# Tuning a minibinder against a SufE family protein

The starting design is an 84-residue helical minibinder that rests mainly on its first and fourth helices. Its target is an Fe-S metabolism protein of the SufE family, from Eubacteriales.

Target sequence: MEERADIFYQFFQELIESYRHDILQREDAKELAEKEIGAWNRIRERFGGPRSEEYKLISELTGCILDISCIKQEQLYLQGVKDGIRLKKRIKEIEEGESC

Starting design: MKKAVEKLKDSVEHALYAVGEKVGIDVEKEIAKVEGMNPEEKVKSLLKIAKELDANSKGFSIGLKREVRYLKREAEELLKKIQS

Co-folded model of the target and the binder:
């Protein structure tokens, strides 16, 4: 029972990770990723390296932001799956109602 | 190609600093080993690091787990491009 639910969760996690990877290959996403890496380089340079208190604090903040984003990504994806099923069902109901 | 390899290295380095104390890795030593490598060797080494992080990711936050898996996949794809 719990093992079957874990398999479903793993399946959706793999799909989300695959789509995330594909989305991050977009040119606009790549440009922002370069800006993010550049910002990390400036942070390291400004505060004397990655072992500094300031770097650690910023890393904690951005880690939290990333975790929240990952939760949003998962929940929005799953809601989209549910909405897609409902939409398909609704379209079939309209088509069948129009047969008269 | 060289730009993509350096971007991967910077991303892996950042991930290592995010978790290095938790897993006992000397991040400066690991990155220093990579710096002198040619592009193909660099990507192979970075892939090995990403695989080790993924294998040891049980205690990582959801965001960090996904970043490590993303980096592993990026390294695999970049290696394919270099070897093709």
């Amino acid at each position: 029972m719990e093992e079957r639910a874990d398999i479903f969760y793993q399946f959706f996690q793999e799909l989300i990770e695959s789509y995330r990877h594909d989305i991050l290959q977009r040119e606009d996403a790549k440009e922002l990723a370069e800006k993010e890496i550049g910002a990390w380089n400036r942070i390291r340079e400004r505060f004397g390296g990655p072992r500094s208190e300031e770097y650690k604090l910023i890393s904690e903040l951005t880690g939290c932001i990333l975790d929240i984003s990952c939760i949003k990504q998962e929940q929005l994806y799953l809601q989209g799956v549910k909405d897609g099923i409902r939409l398909k069902k609704r379209i079939k109901e309209i088509e069948e109602g129009e047969s008269c | 190609m060289k730009k993509a390899v350096e971007k991967l290295k910077d991303s892996v380095e950042h991930a290592l600093y995010a978790v290095g104390e938790k897993v006992g890795i000397d991040v400066e030593k690991e990155i220093a080993k990579v710096e002198g490598m040619n592009p193909e060797e660099k990507v192979k080494s970075l892939l090995k690091i990403a695989k080790e992080l993924d294998a040891n990711s049980k205690g990582f936050s959801i965001g960090l787990k996904r970043e490590v898996r993303y980096l592993k996949r990026e390294a695999e794809e970049l290696l394919k491009k270099i070897q093709s």

The binder's helix 1 lies against the target's Ile37, Trp40, Tyr55 and Pro50, while helix 2 reaches the target's Arg51. The start of helix 4 and the loop before it meet the target's Asp67 and Cys70, and the rest of that helix runs past the target's Glu17, Arg20, His21 and Leu24.

All structures and outcomes here are computed predictions, with no experiments behind them. Each step mutates the best design so far, called the incumbent.

## 1. Positions 17, 62 and 69

The binder's Tyr17 rests on the target's Pro50, its Ile62 lies against Asp67 and Cys70, and its Arg69 forms a salt bridge with Glu17. Does binding survive tyrosine 17 to phenylalanine, isoleucine 62 to glutamate and arginine 69 to lysine?

No, it is predicted to weaken sharply, and no reliable pose emerges. A glutamate beside the target's Asp67 may be repelled, though any of the three mutations could contribute.

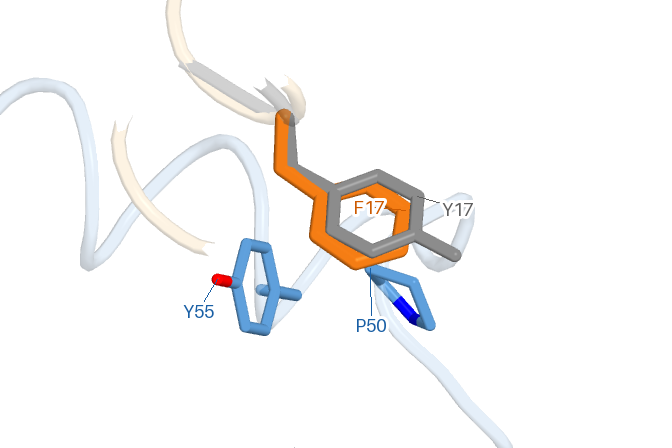
Tyrosine 17 to phenylalanine, overlaid on the earlier pose near the target's Pro50 and Tyr55, with the old side chain gray, the new one orange and target residues blue. In every panel, a dashed line is a polar contact in that particular model; the description keeps to bonds found in a majority of the models.

## 2. Positions 11, 17 and 18

On binder helix 1, Ser11 and Ala18 only graze the target's Ile37 and Ser59, respectively, while Tyr17 meets its Pro50. What is the effect of serine 11 to asparagine, tyrosine 17 to arginine and alanine 18 to arginine?

Predicted affinity falls steeply. There is no dependable pose to inspect, but adjacent arginines may sit poorly near the target's positively charged Arg44 and Arg51.

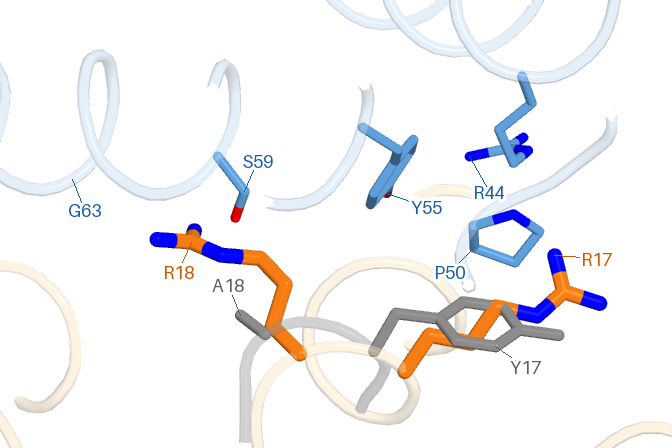
Tyrosine 17 to arginine and alanine 18 to arginine, overlaid on the earlier pose near the target's Arg44, Pro50 and Ser59.

## 3. Position 63

Near the start of binder helix 4, the backbone of Gly63 hydrogen bonds to the target's Asp67. Does glycine 63 to arginine affect binding?

It seems to: modelled binding weakens greatly, and the binder cannot be placed with confidence. Arginine beside an aspartate looks attractive on paper, but such a close backbone approach probably leaves no room for it.

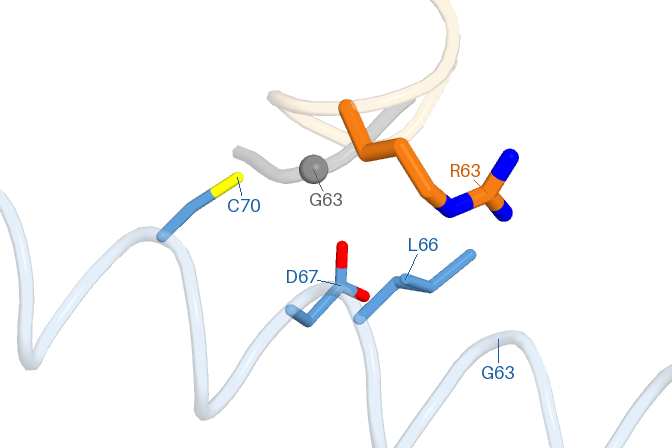
Glycine 63 to arginine, with the target's Leu66, Asp67 and Cys70.

## 4. Positions 21, 62 and 74

The binder's Glu21, on helix 1, has no lasting partner. On helix 4, Ile62 touches the target's Asp67 and Cys70, and Glu74 hydrogen bonds to its His21 and Gln25. Can we order glutamate 21 to serine, isoleucine 62 to valine and glutamate 74 to arginine without losing binding?

No, binding is expected to drop a long way. Reduced packing at 62 or lost hydrogen bonds at 74 could be responsible, but no trustworthy pose settles it.

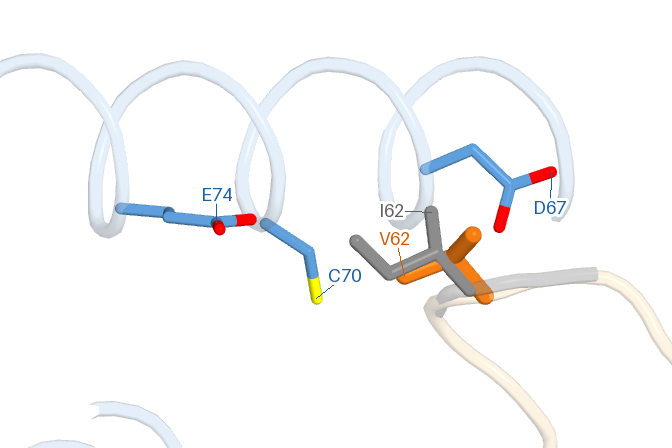
Isoleucine 62 to valine, with the target's Asp67, Cys70 and Glu74.

## 5. Positions 7, 17 and 66

The binder's Lys7, on helix 1, makes no stable contact, and Tyr17 sits on the target's Pro50. Arg66, on helix 4, hydrogen bonds to the target's Gln13 and Cys70 backbone and pairs with the target's Glu74. How does a variant with lysine 7 to methionine, tyrosine 17 to arginine and arginine 66 to glycine compare with the incumbent?

It falls far short in predicted affinity and finds no convincing pose. Glycine removes a well-connected side chain and may loosen the helix, though losing the ring at 17 could also matter.

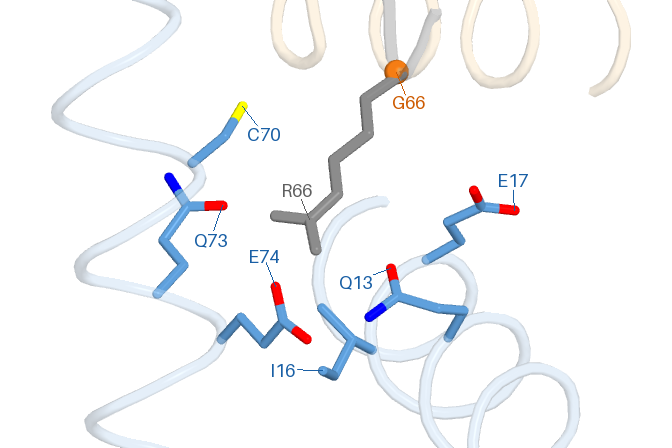
Arginine 66 to glycine, overlaid on the earlier pose near the target's Gln13, Cys70 and Glu74.

## 6. Positions 14 and 62

His14, on binder helix 1, leans on the target's Trp40 and hydrogen bonds to Tyr55, while the binder's Ile62 covers Asp67 and Cys70. Do histidine 14 to leucine and isoleucine 62 to leucine hurt binding?

Yes, predicted binding suffers badly, leaving the pose uncertain. Leucine cannot supply histidine's hydrogen bond, and it branches differently from isoleucine, so either site could be at fault.

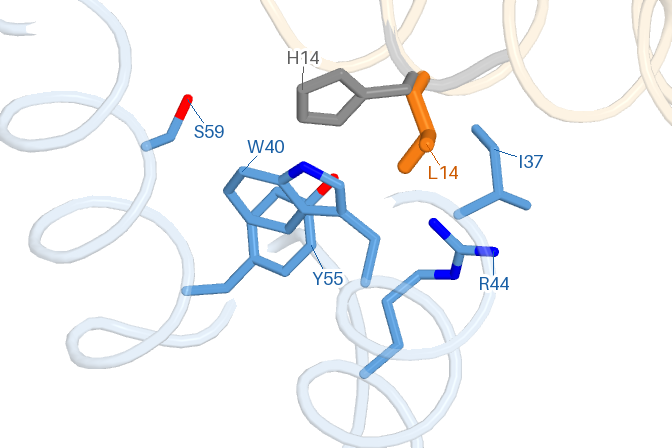
Histidine 14 to leucine, overlaid on the earlier pose near the target's Trp40 and Tyr55.

## 7. Positions 61 and 67

The binder's loop residue Ser61 hydrogen bonds to the target's Asp67, and Glu67, on binder helix 4, forms a salt bridge with the target's Arg20. Does binding stay intact after serine 61 to alanine and glutamate 67 to asparagine?

No, it weakens severely in the prediction, with no clear pose. The missing hydroxyl, the missing charge or both probably account for this.

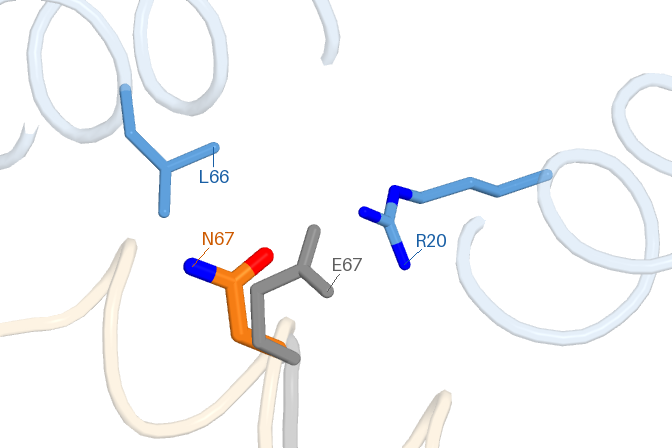
Glutamate 67 to asparagine, overlaid on the earlier pose near the target's Arg20 and Leu66.

## 8. Position 3

Lys3, early in binder helix 1, has no consistent contact with the target. What does lysine 3 to arginine do to affinity?

Computed affinity decreases, though less drastically than in the earlier steps. The pose becomes unreliable, and the contacts do not explain why. The starting design remains the incumbent.

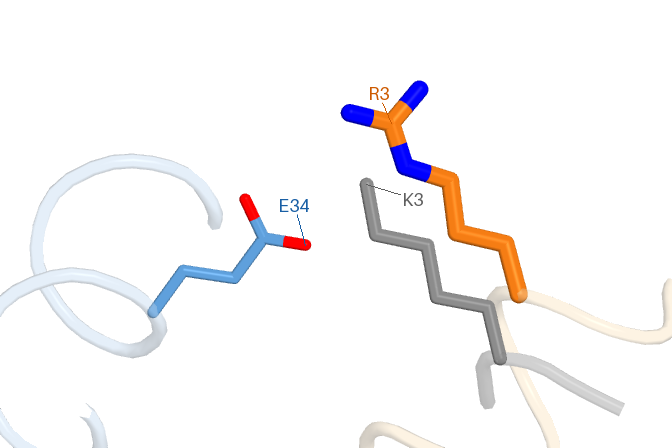
Lysine 3 to arginine, with the target's Glu34.

## 9. Positions 7 and 21

Lys7 and Glu21 lie toward opposite ends of binder helix 1, and neither holds on to the target. Do lysine 7 to leucine and glutamate 21 to aspartate change binding?

They seem to: predicted binding improves, and both are carried forward. Leu7 packs against the target's Glu34, and Asp21 forms a salt bridge with its Arg51, although the binder's Glu77 loses a hydrogen bond to the target's His21. Engaging both ends of the helix plausibly outweighs that loss, but neither mutation can be credited alone.

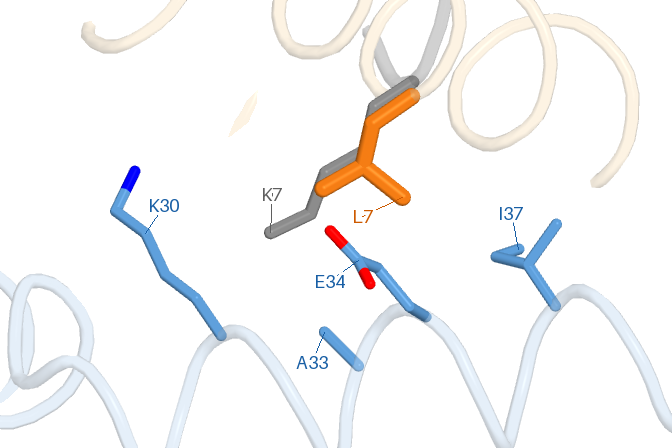
Lysine 7 to leucine, with the target's Ala33, Glu34 and Ile37.

## 10. Position 10

Asp10, on binder helix 1, lies against the target's Ile37. Is aspartate 10 to glutamate safe to order?

Yes, binding is expected to hold steady, though the mutation is not kept. Glu10 still touches Ile37 and reaches the target's Arg44 for a salt bridge, while the binder's His14 loses a hydrogen bond that it makes to the target's Trp40 in the incumbent. Gain and loss may cancel.

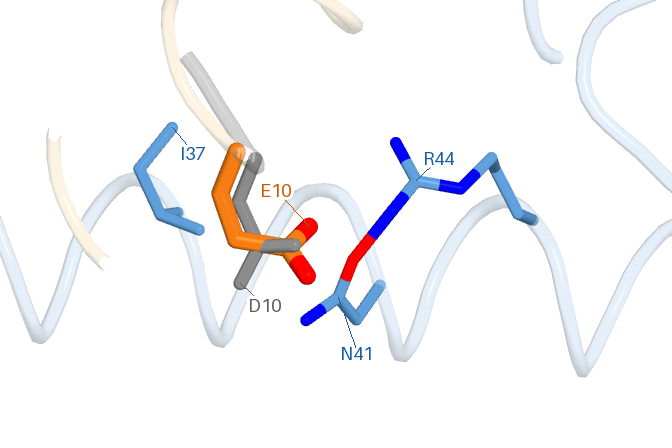
Aspartate 10 to glutamate, with the target's Ile37, Asn41 and Arg44.

## 11. Positions 7, 28 and 62

The binder's Leu7 touches the target's Glu34, its Glu28 on helix 2 pairs with Arg51, and its Ile62 rests on Asp67 and Cys70. How do leucine 7 to alanine, glutamate 28 to isoleucine and isoleucine 62 to threonine measure up against the incumbent?

The variant is predicted to fall far short, with no credible pose. Each mutation removes nonpolar surface or a paired charge, so the damage may be shared.

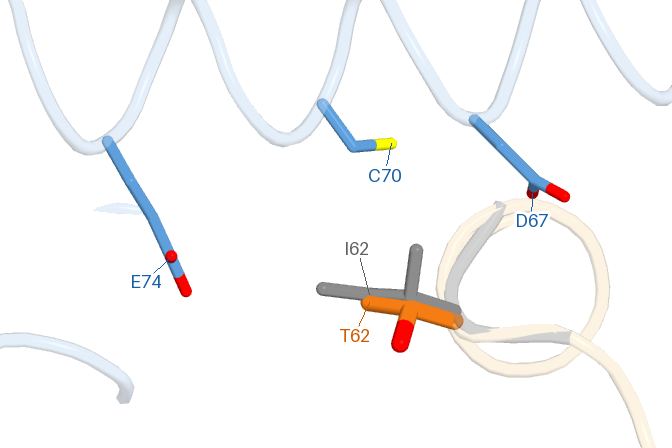
Isoleucine 62 to threonine, overlaid on the earlier pose near the target's Asp67 and Cys70.

## 12. Position 14

In the incumbent, His14 both packs against and hydrogen bonds to the target's Trp40 and Tyr55. Does histidine 14 to leucine hurt on its own?

Yes, modelled binding suffers heavily, and no firm pose remains. This isolates one mutation from step 6, albeit in a newer background. Hydrophobicity alone appears unable to replace a flat ring that also makes hydrogen bonds.

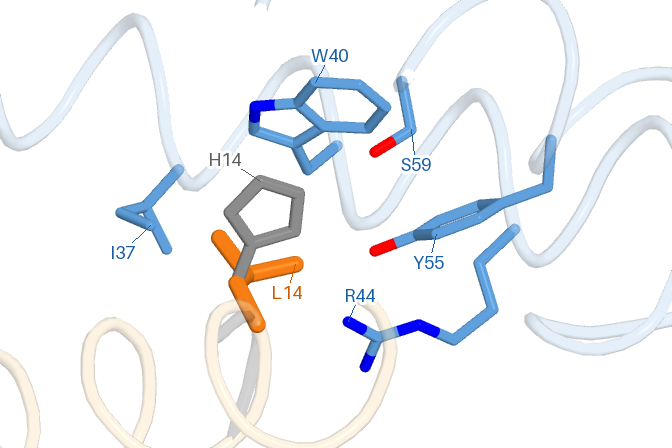
Histidine 14 to leucine, overlaid on the earlier pose near the target's Ile37, Trp40 and Tyr55.

## 13. Position 10

The binder's Asp10 still sits against the target's Ile37. Does binding survive aspartate 10 to alanine?

Yes, and it is predicted to improve, so Ala10 joins the incumbent. It keeps the Ile37 contact, and the binder's Leu7 now also reaches the target's Ala33. A small nonpolar group probably suits isoleucine better than either acid does, and may let the helix settle closer.

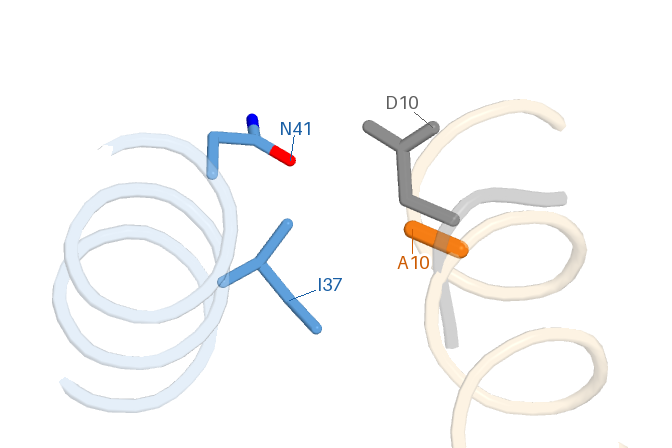
Aspartate 10 to alanine, with the target's Ile37 and Asn41.

## 14. Positions 64 and 73

On binder helix 4, Leu64 just brushes the target's Leu66 and Asp67, and Arg73 lies against its His21. What effect do leucine 64 to tyrosine and arginine 73 to threonine have?

There is no discernible effect on predicted affinity, and the incumbent stays. Tyr64 packs against Leu66, and Thr73 keeps the His21 contact. Position 73 seems not to need arginine, although opposing effects could be hidden in the pair.

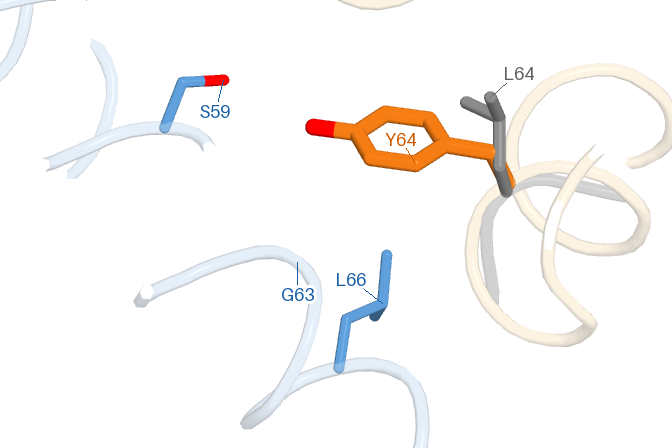
Leucine 64 to tyrosine, with the target's Ser59, Gly63 and Leu66.

## 15. Positions 64, 66 and 73

The binder's Leu64 skims the target's Leu66 and Asp67, its Arg66 hydrogen bonds to Gln13 and the Cys70 backbone, and its Arg73 meets His21. Do leucine 64 to glutamate, arginine 66 to isoleucine and arginine 73 to tryptophan affect binding?

They appear to: computed binding improves, and all three are kept. Ile66 gives up the hydrogen bonds and packs against the target's Arg20 and Cys70, while Trp73 spans its His21 and Gln25. The binder's Tyr70 gains a hydrogen bond to Gln25, and Glu64 stays at the fringe. Better packing along helix 4 is a likely reason, though the individual contributions are unknown.

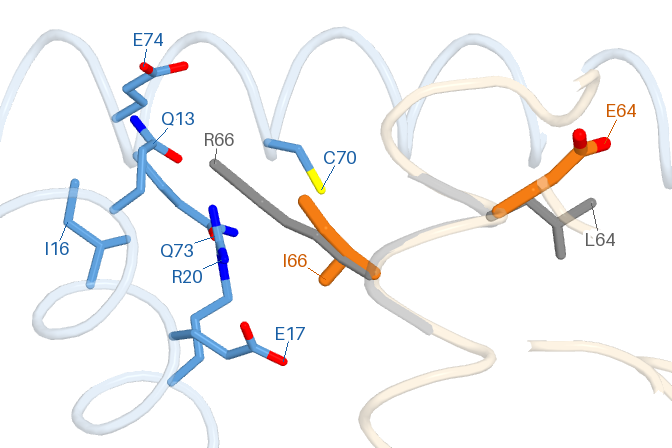
Arginine 66 to isoleucine and leucine 64 to glutamate, with the target's Gln13, Arg20 and Cys70.

## 16. Positions 14 and 69

The binder's His14 nestles against the target's Trp40 and Tyr55, hydrogen bonding to the latter, and its Arg69 pairs with the target's Glu17. Can we order histidine 14 to tryptophan and arginine 69 to methionine without worry?

No, binding is predicted to drop sharply, and neither is kept. No reliable pose shows why, but tryptophan may be too bulky for the site, and methionine cannot form the salt bridge.

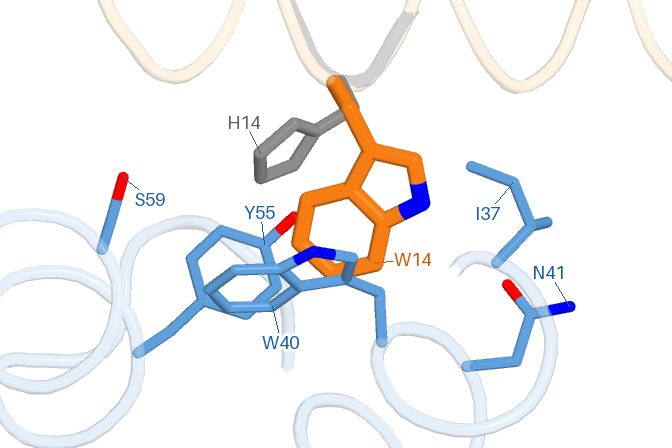
Histidine 14 to tryptophan, overlaid on the earlier pose near the target's Trp40 and Tyr55.

## The final design

The best design is the incumbent from step 15: MKKAVELLKASVEHALYAVGDKVGIDVEKEIAKVEGMNPEEKVKSLLKIAKELDANSKGFSIGEKIEVRYLKWEAEELLKKIQS

It carries Leu7 and Asp21 from step 9, Ala10 from step 13, and Glu64, Ile66 and Trp73 from step 15. Its interface is modelled with confidence, and its predicted binding is far better than the starting design's.

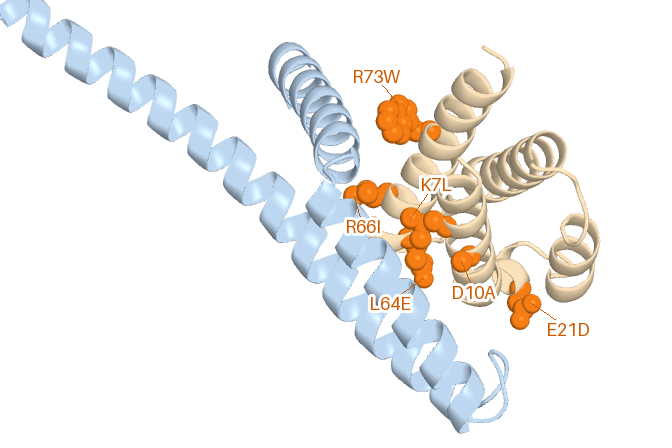
The whole final complex, with the target pale blue, the binder pale orange and side chains that differ from the start as orange spheres.

## What this target wants from a binder

On binder helix 1, the predictions favor histidine at 14 against the target's Trp40 and Tyr55, and a small nonpolar residue at 10 against its Ile37. Single mutations support both. Leucine at 7 and aspartate at 21 are favored as a pair. In the final model, acids at 21 and 28 engage the target's Arg51, and the binder's Lys3 pairs with the target's Glu34.

Around the target's Asp67 and Cys70, the predictions favor a close fit from the binder's Ser61, Ile62 and Gly63, though only the glycine is tested alone. Further along helix 4, they favor a combination of isoleucine at 66, arginine at 69 facing the target's Glu17, and aromatic rings at 70 and 73 over its His21, Leu24 and Gln25.

The clearest things to avoid in the binder are leucine at 14, a side chain as large as arginine at 63 and, less severely, arginine at 3. Every variant that replaces the binder's Tyr17, Glu28, Ser61, Ile62, Glu67 or Arg69 is also predicted to be far worse, but always alongside other mutations, so these residues are sensible to keep without being individually shown to be essential.